# Designing a minibinder against a DUF4326 domain

An arginine, with its long stem and positively charged tip, sits in a loop near the start of our target, a DUF4326 domain-containing protein from Rhodobacterales.

Target sequence: MSPKRIQMTRQKPWRHEHPDAVIVARPSKWGNPFKIGAARCSRRGGTYLEERVKDAETAVRFFRDMLSYQKRPYPSQEEIAAELRGRDLACWCPLDQPCHADVLLELANRDA

Starting binder, 67 residues: QEEDFEFEEEDYEMLEDMLDIFKEWFEENGLPKSFLKSMSKKNLLIMLIKFKEEDADDAWEFIKKLQ

Predicted complex (target, then binder):
């Protein structure tokens, strides 16, 4: 049984069916710092780089870029695998929308 | 109307799933363990909305108003 993304909803307590799922929504350390409408900021020698997140697809793309280039503090690939492998991941995002949890599922469960 | 949120019982049930996450965040930011207990459920839901729709700085500013 492959681990999957779980949508946390107001209408149904999902925890009963997914007791070991990890919440990856902010402010969890697994949260995506790139939310829609916000600027992605980094600091380098006193210079800010700002980019806007226009939609969920962009938020996930920025999240993947952050992990690929380690632009910001975030748990390492080793930590992602050690803590998230084999576990369902819970977030607010509708299941028919892009979500950073999909990236975490991919990275945590891939074979080296 | 700025802080006049209307919440349903389902919203409060959702909050229970987030309590451990909030506890960890409070501890990482230097708040006492009991601070979570001192917050009304309505204010915890407002904090959740701040994290979901805004960022940690906005949530932090909201928390500071409660102290």
């Amino acid at each position: 049984m492959s681990p999957k993304r779980i949508q946390m909803t107001r209408q149904k307590p999902w925890r009963h069916e997914h007791p070991d799922a990890v919440i990856v929504a902010r402010p969890s350390k697994w949260g995506n710092p790139f939310k829609i409408g916000a600027a992605r900021c980094s600091r380098r020698g006193g210079t800010y780089l700002e980019e806007r997140v226009k939609d969920a697809e962009t938020a996930v793309r920025f999240f993947r870029d952050m992990l690929s280039y380690q632009k910001r503090p975030y748990p390492s690939q080793e930590e992602i695998a050690a803590e998230l492998r084999g576990r369902d991941l819970a977030c607010w995002c509708p299941l028919d929308q892009p979500c950073h949890a999909d990236v975490l599922l991919e990275l945590a469960n891939r074979d080296a | 109307q700025e802080e006049d949120f209307e919440f349903e019982e389902e919203d409060y049930e959702m909050l229970e799933d987030m309590l451990d996450i909030f506890k960890e965040w409070f501890e990482e930011n230097g708040l006492p363990k009991s601070f979570l207990k001192s917050m009304s459920k309505k204010n915890l839901l407002i904090m959740l909305i701040k994290f979901k729709e805004e960022d940690a700085d906005d949530a932090w500013e909201f928390i500071k108003k409660l102290q």

Every structure and outcome here is computed, and none has been tested at the bench. Each replacement is made in the binder, and each mutant is compared with the baseline, the best design so far.

## The first helix

We begin with aspartate 17 to methionine. The starting binder has no reliable placement on the target, so Asp17 has no known partners. Is the mutant predicted to hold on as well as before?

Prediction: No, it holds on less well. Its placement is also uncertain, so contacts offer no explanation.

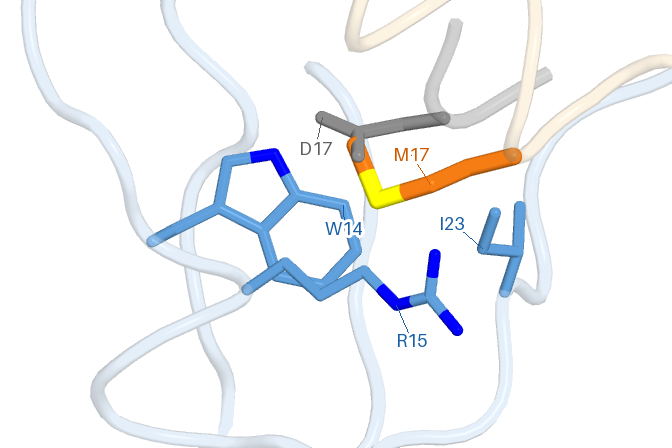
Aspartate 17 to methionine near target Trp14, Arg15 and Ile23, with the old side chain gray, the new one orange and target residues blue. Dashes in these pictures mark polar contacts in a single prediction; some don't hold up in repeat predictions, and the text doesn't count them.

Next door is methionine 18 to glutamate, again with no known contacts. Does the mutant gain or lose predicted affinity?

Prediction: It loses affinity. The binder remains unplaced, leaving the cause open.

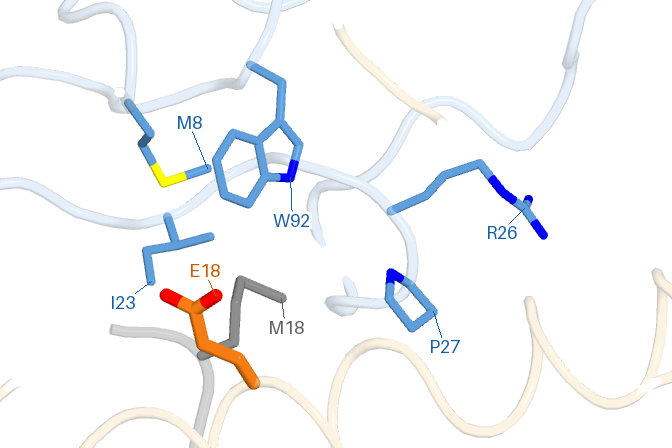
Methionine 18 to glutamate near target Met8, Ile23 and Trp92.

Glu10 of the binder has no established partner either. If we change glutamate 10 to glycine, should we expect improvement?

Prediction: Yes, and this becomes the baseline. The binder now settles into a definite position, with Gly10 hydrogen-bonded to target Arg10, backbone to backbone. Removing the side chain probably lets the two main chains approach.

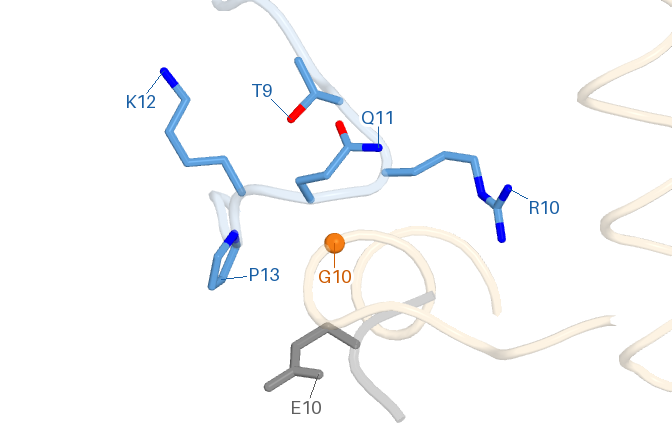
Glutamate 10 to glycine, designs superimposed, near target Thr9, Arg10 and Gln11.

Binder Glu13 rests against target Pro13, Trp14 and Arg15, and hydrogen-bonds to the Arg15 backbone. With glutamate 13 to aspartate, is modelled binding more or less avid?

Prediction: More avid, so we keep it. Asp13 retains those contacts and adds a hydrogen bond to the target's Trp14 backbone. Being one carbon shorter seems to position the carboxylate for both backbone groups.

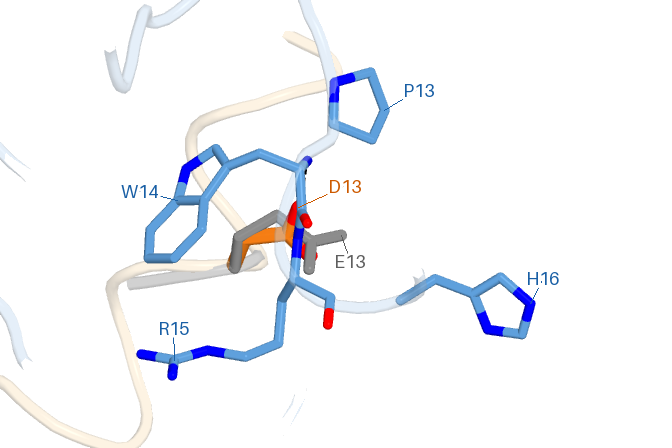
Glutamate 13 to aspartate near target Pro13, Trp14 and Arg15.

## The leading loop and first helix

Binder Phe7, in the loop before the first helix, only grazes target Arg10. Is phenylalanine 7 to glutamine positive, negative or null for predicted affinity?

Prediction: Strongly negative, most likely. The binder loses its defined placement. So faint a contact hardly explains this; perhaps the ring helps shape the loop.

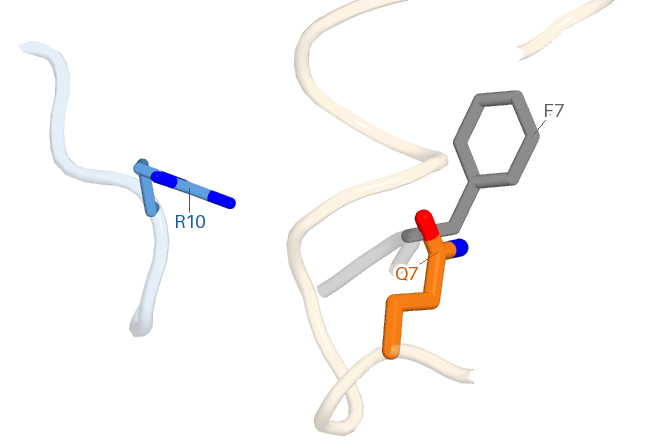
Phenylalanine 7 to glutamine near target Arg10.

In the present baseline, binder Asp17 forms a salt bridge with target Arg15 and leans on Ile23. Does aspartate 17 to alanine do anything to computed binding?

Prediction: Yes, it weakens it. Ala17 touches Arg15 but cannot pair with its charge. Binder Glu54 gains a backbone hydrogen bond to target Lys35, while contacts with target Arg10, Trp14 and Arg26 disappear elsewhere. Both uncharged replacements at position 17 fare worse, suggesting that the acid matters.

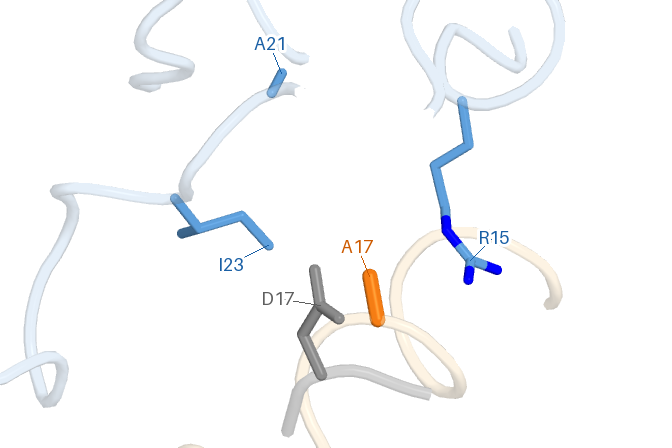
Aspartate 17 to alanine near target Arg15 and Ile23.

## Around the target's loops

Now take three replacements together: glutamate 6 to leucine, glutamate 9 to leucine and glutamate 53 to histidine. Glu6, in the leading loop, makes a backbone hydrogen bond to target Arg10; Glu9, in the first helix, touches target Pro13; Glu53, in the third helix, makes a backbone hydrogen bond to target Lys35. Is the mutant predicted to hold on as well?

Prediction: No, far less well, and its position becomes uncertain. Losing three acids beside a basic surface may hurt, but we cannot single one out.

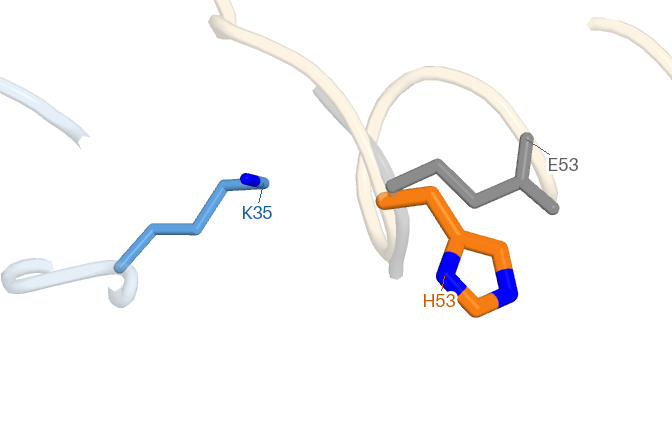
Glutamate 53 to histidine, designs superimposed, near target Lys35.

Consider glutamate 9 to glutamine alone, at that same contact with target Pro13. Does predicted affinity rise or fall?

Prediction: It falls steeply, and the binder again cannot be placed reliably. Glutamine nearly preserves the shape, so charge is the likely issue, although Glu9 shows no salt bridge to the target.

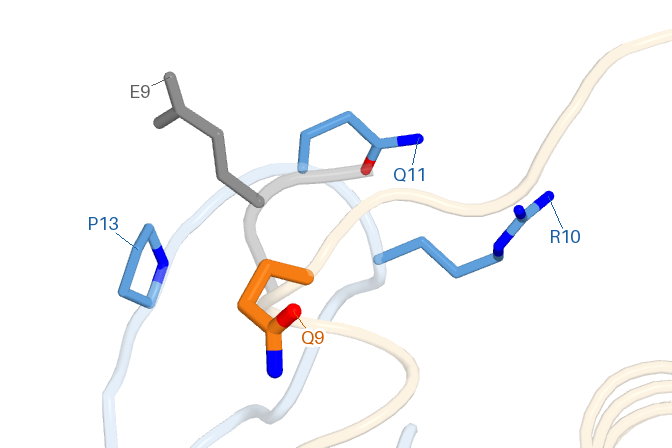
Glutamate 9 to glutamine, designs superimposed, near target Arg10, Gln11 and Pro13.

Another mutant combines isoleucine 49 to valine, glutamate 54 to glycine and alanine 56 to aspartate. Ile49, in the third helix, touches target Arg10; Glu54, in the following loop, makes a backbone hydrogen bond to target Arg26; Ala56, in the fourth helix, just brushes that arginine. Should we expect improvement?

Prediction: Yes, and all three enter the baseline. Val49 still touches Arg10, Gly54 makes a backbone hydrogen bond to target Lys35, and Asp56 forms a salt bridge with Arg26. Binder Met14 loses target Thr9, and binder Glu53 loses Lys35. The new charge pair plausibly helps, but its contribution is not isolated.

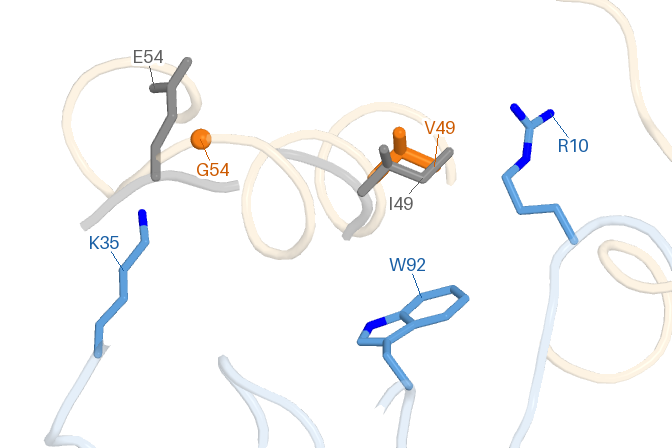
Glutamate 54 to glycine and isoleucine 49 to valine, with target Arg10, Lys35 and Trp92.

Binder Glu8, in the leading loop, lies against target Arg10 and Gln11, forming a salt bridge with the first and a hydrogen bond with the second. With glutamate 8 to lysine, is modelled binding more or less avid?

Prediction: More avid, and we carry it forward. Lys8 merely rests against Arg10, with both polar bonds gone. The contacts do not account for the gain.

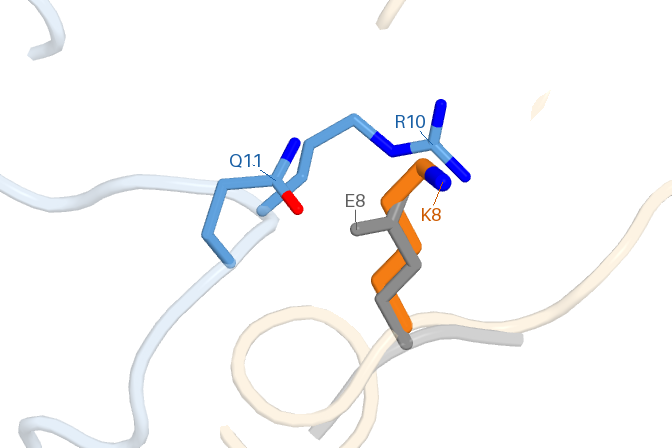
Glutamate 8 to lysine near target Arg10 and Gln11.

## The nonpolar patch

Binder Met18, in the first helix, has no consistent contact with the target. Is methionine 18 to tyrosine positive, negative or null for predicted affinity?

Prediction: Negative, most likely. Tyr18 reaches target Met8 and Ile23 and hydrogen-bonds to Trp92. Binder Met14 and Leu45 gain contact with target Arg10, but binder Phe5 and Glu9 lose theirs, and binder Glu24 leaves target Lys29. Since glutamate also fared worse here, flexible, nonpolar methionine may simply fit best.

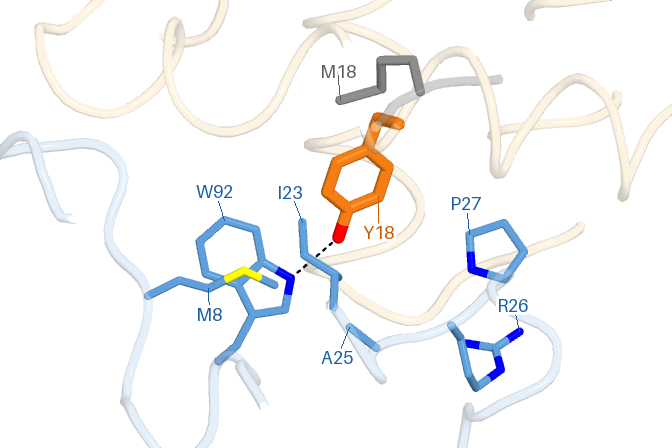
Methionine 18 to tyrosine near target Met8, Ile23 and Trp92.

One turn earlier, binder Met14 nestles against target Met8, Ile23 and Trp92. Does methionine 14 to aspartate do anything to computed binding?

Prediction: Yes, it weakens it greatly, leaving no trustworthy placement. A short, charged side chain probably cannot fill this greasy space, and shedding its water would be costly.

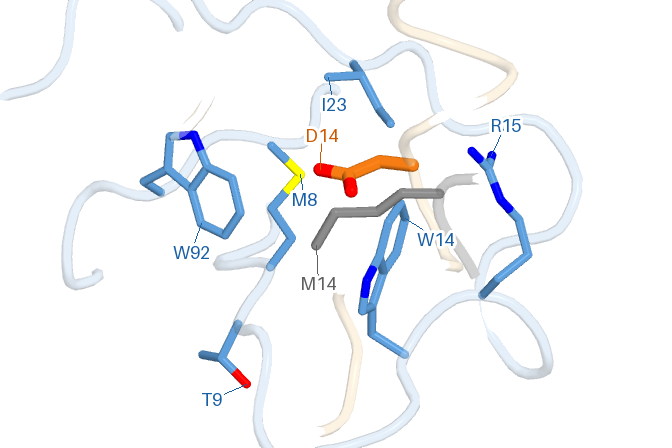
Methionine 14 to aspartate, designs superimposed, near target Met8, Ile23 and Trp92.

Binder Lys52, in the third helix, lies against target Trp92. After lysine 52 to glutamate, is the mutant predicted to hold on as well?

Prediction: No, far less well. Glu52 keeps Trp92 and gains a salt bridge with target Arg10, and a few other contacts appear. However, binder Glu6, Lys8 and Glu9 lose contacts with Arg10. The new acid may draw that arginine away from its established partners.

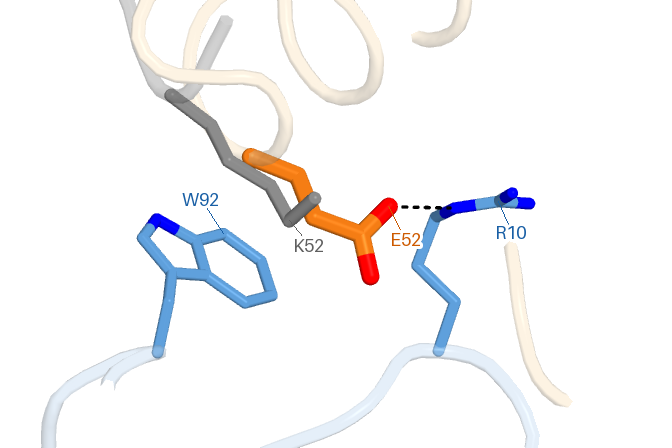
Lysine 52 to glutamate near target Arg10 and Trp92.

Binder Leu48, in the same helix, also touches target Trp92. Does leucine 48 to valine gain or lose predicted affinity?

Prediction: It loses a great deal. Val48 still meets Trp92, and binder Met18 picks up target Ile23. But binder Met14 leaves target Met8 and Ile23, and binder Glu9 loses its backbone bond to target Arg10. The shorter side chain may shift how the helices sit.

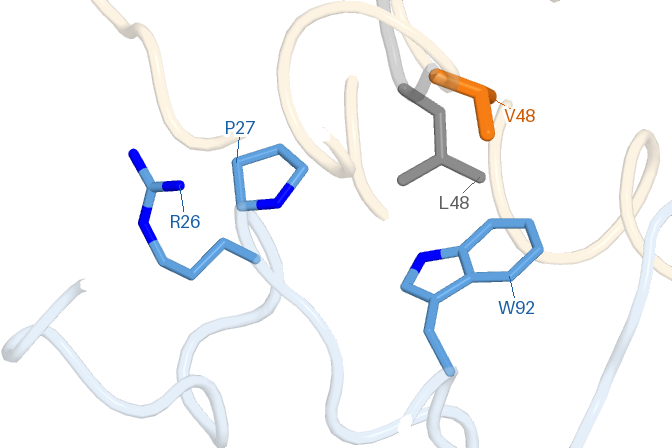
Leucine 48 to valine near target Arg26, Pro27 and Trp92.

## Beside target Arg10 and Trp14

Binder Phe5, in the leading loop, rests against target Arg10. With phenylalanine 5 to tyrosine, should we expect improvement?

Prediction: No, expect a decline. Tyr5 keeps no stable contact with the target, perhaps because its hydroxyl favors a different ring position.

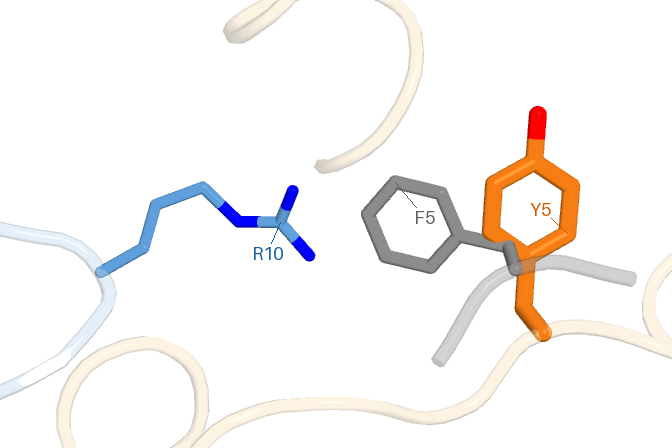
Phenylalanine 5 to tyrosine near target Arg10.

Binder Asp13 touches target Pro13, Trp14 and Arg15 and hydrogen-bonds to the latter two backbones. With aspartate 13 to leucine, is modelled binding more or less avid?

Prediction: Far less avid. Leu13 only skims Trp14. Binder Glu9 and Gly10 lose their backbone bonds to target Arg10, and Glu9 leaves target Pro13. Leucine's side chain cannot hydrogen-bond, so this end of the helix probably loses its anchor.

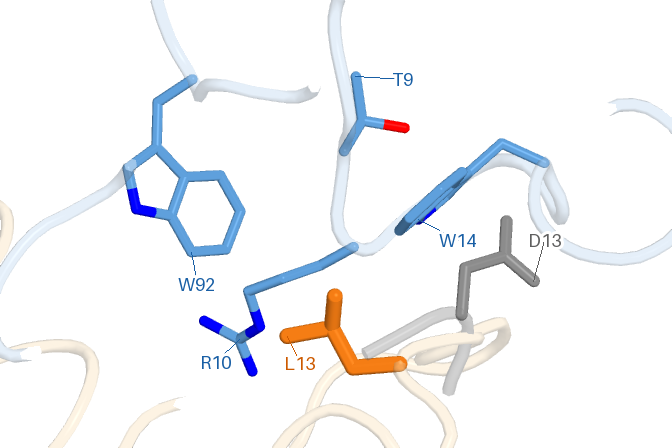
Aspartate 13 to leucine, designs superimposed, near target Arg10 and Trp14.

## The whole interface

The best design carries Lys8, Gly10, Asp13, Val49, Gly54 and Asp56. It is predicted to bind far better than the start, with a well-defined interface.

Final binder: QEEDFEFKEGDYDMLEDMLDIFKEWFEENGLPKSFLKSMSKKNLLIMLVKFKEGDDDDAWEFIKKLQ

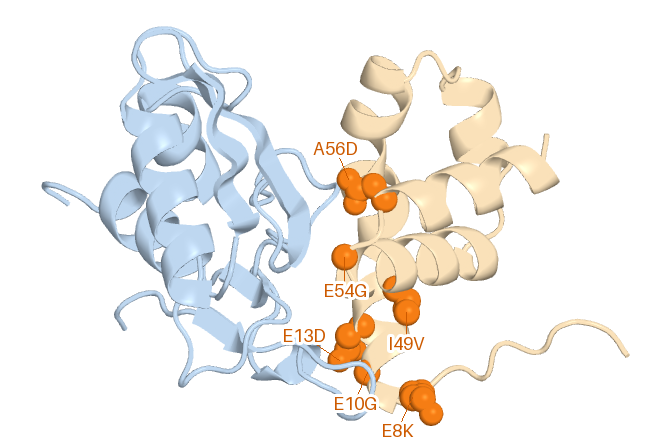
The final complex, with the target pale blue, the binder pale orange and side chains that differ from the start as orange spheres.

What does this target want? The predictions favor surrounding its Arg10 with binder Phe5, Lys8 and Val49, a salt bridge from Asp11, and backbone hydrogen bonds involving Glu6, Glu9 and Gly10. They favor glycine at binder position 10, a short acid at 13 for the target's backbone, and acids at 9 and 17. Binder Asp56 pairs with target Arg26 and Lys35, though it is never tested alone.

For the nonpolar patch, they favor long side chains: binder Met14 against target Met8, Ile23 and Trp92, with binder Leu48 and Lys52 also on Trp92. Binder Ile21, Phe22, Trp25 and Phe51 cover target Pro27, but remain untested.

The predictions discourage an acid at binder position 14 or 52, shortening Leu48, and polar replacements for Phe5, Phe7 or Met18. A new hydrogen bond or salt bridge is no guarantee of improvement, especially when existing contacts with target Arg10 give way.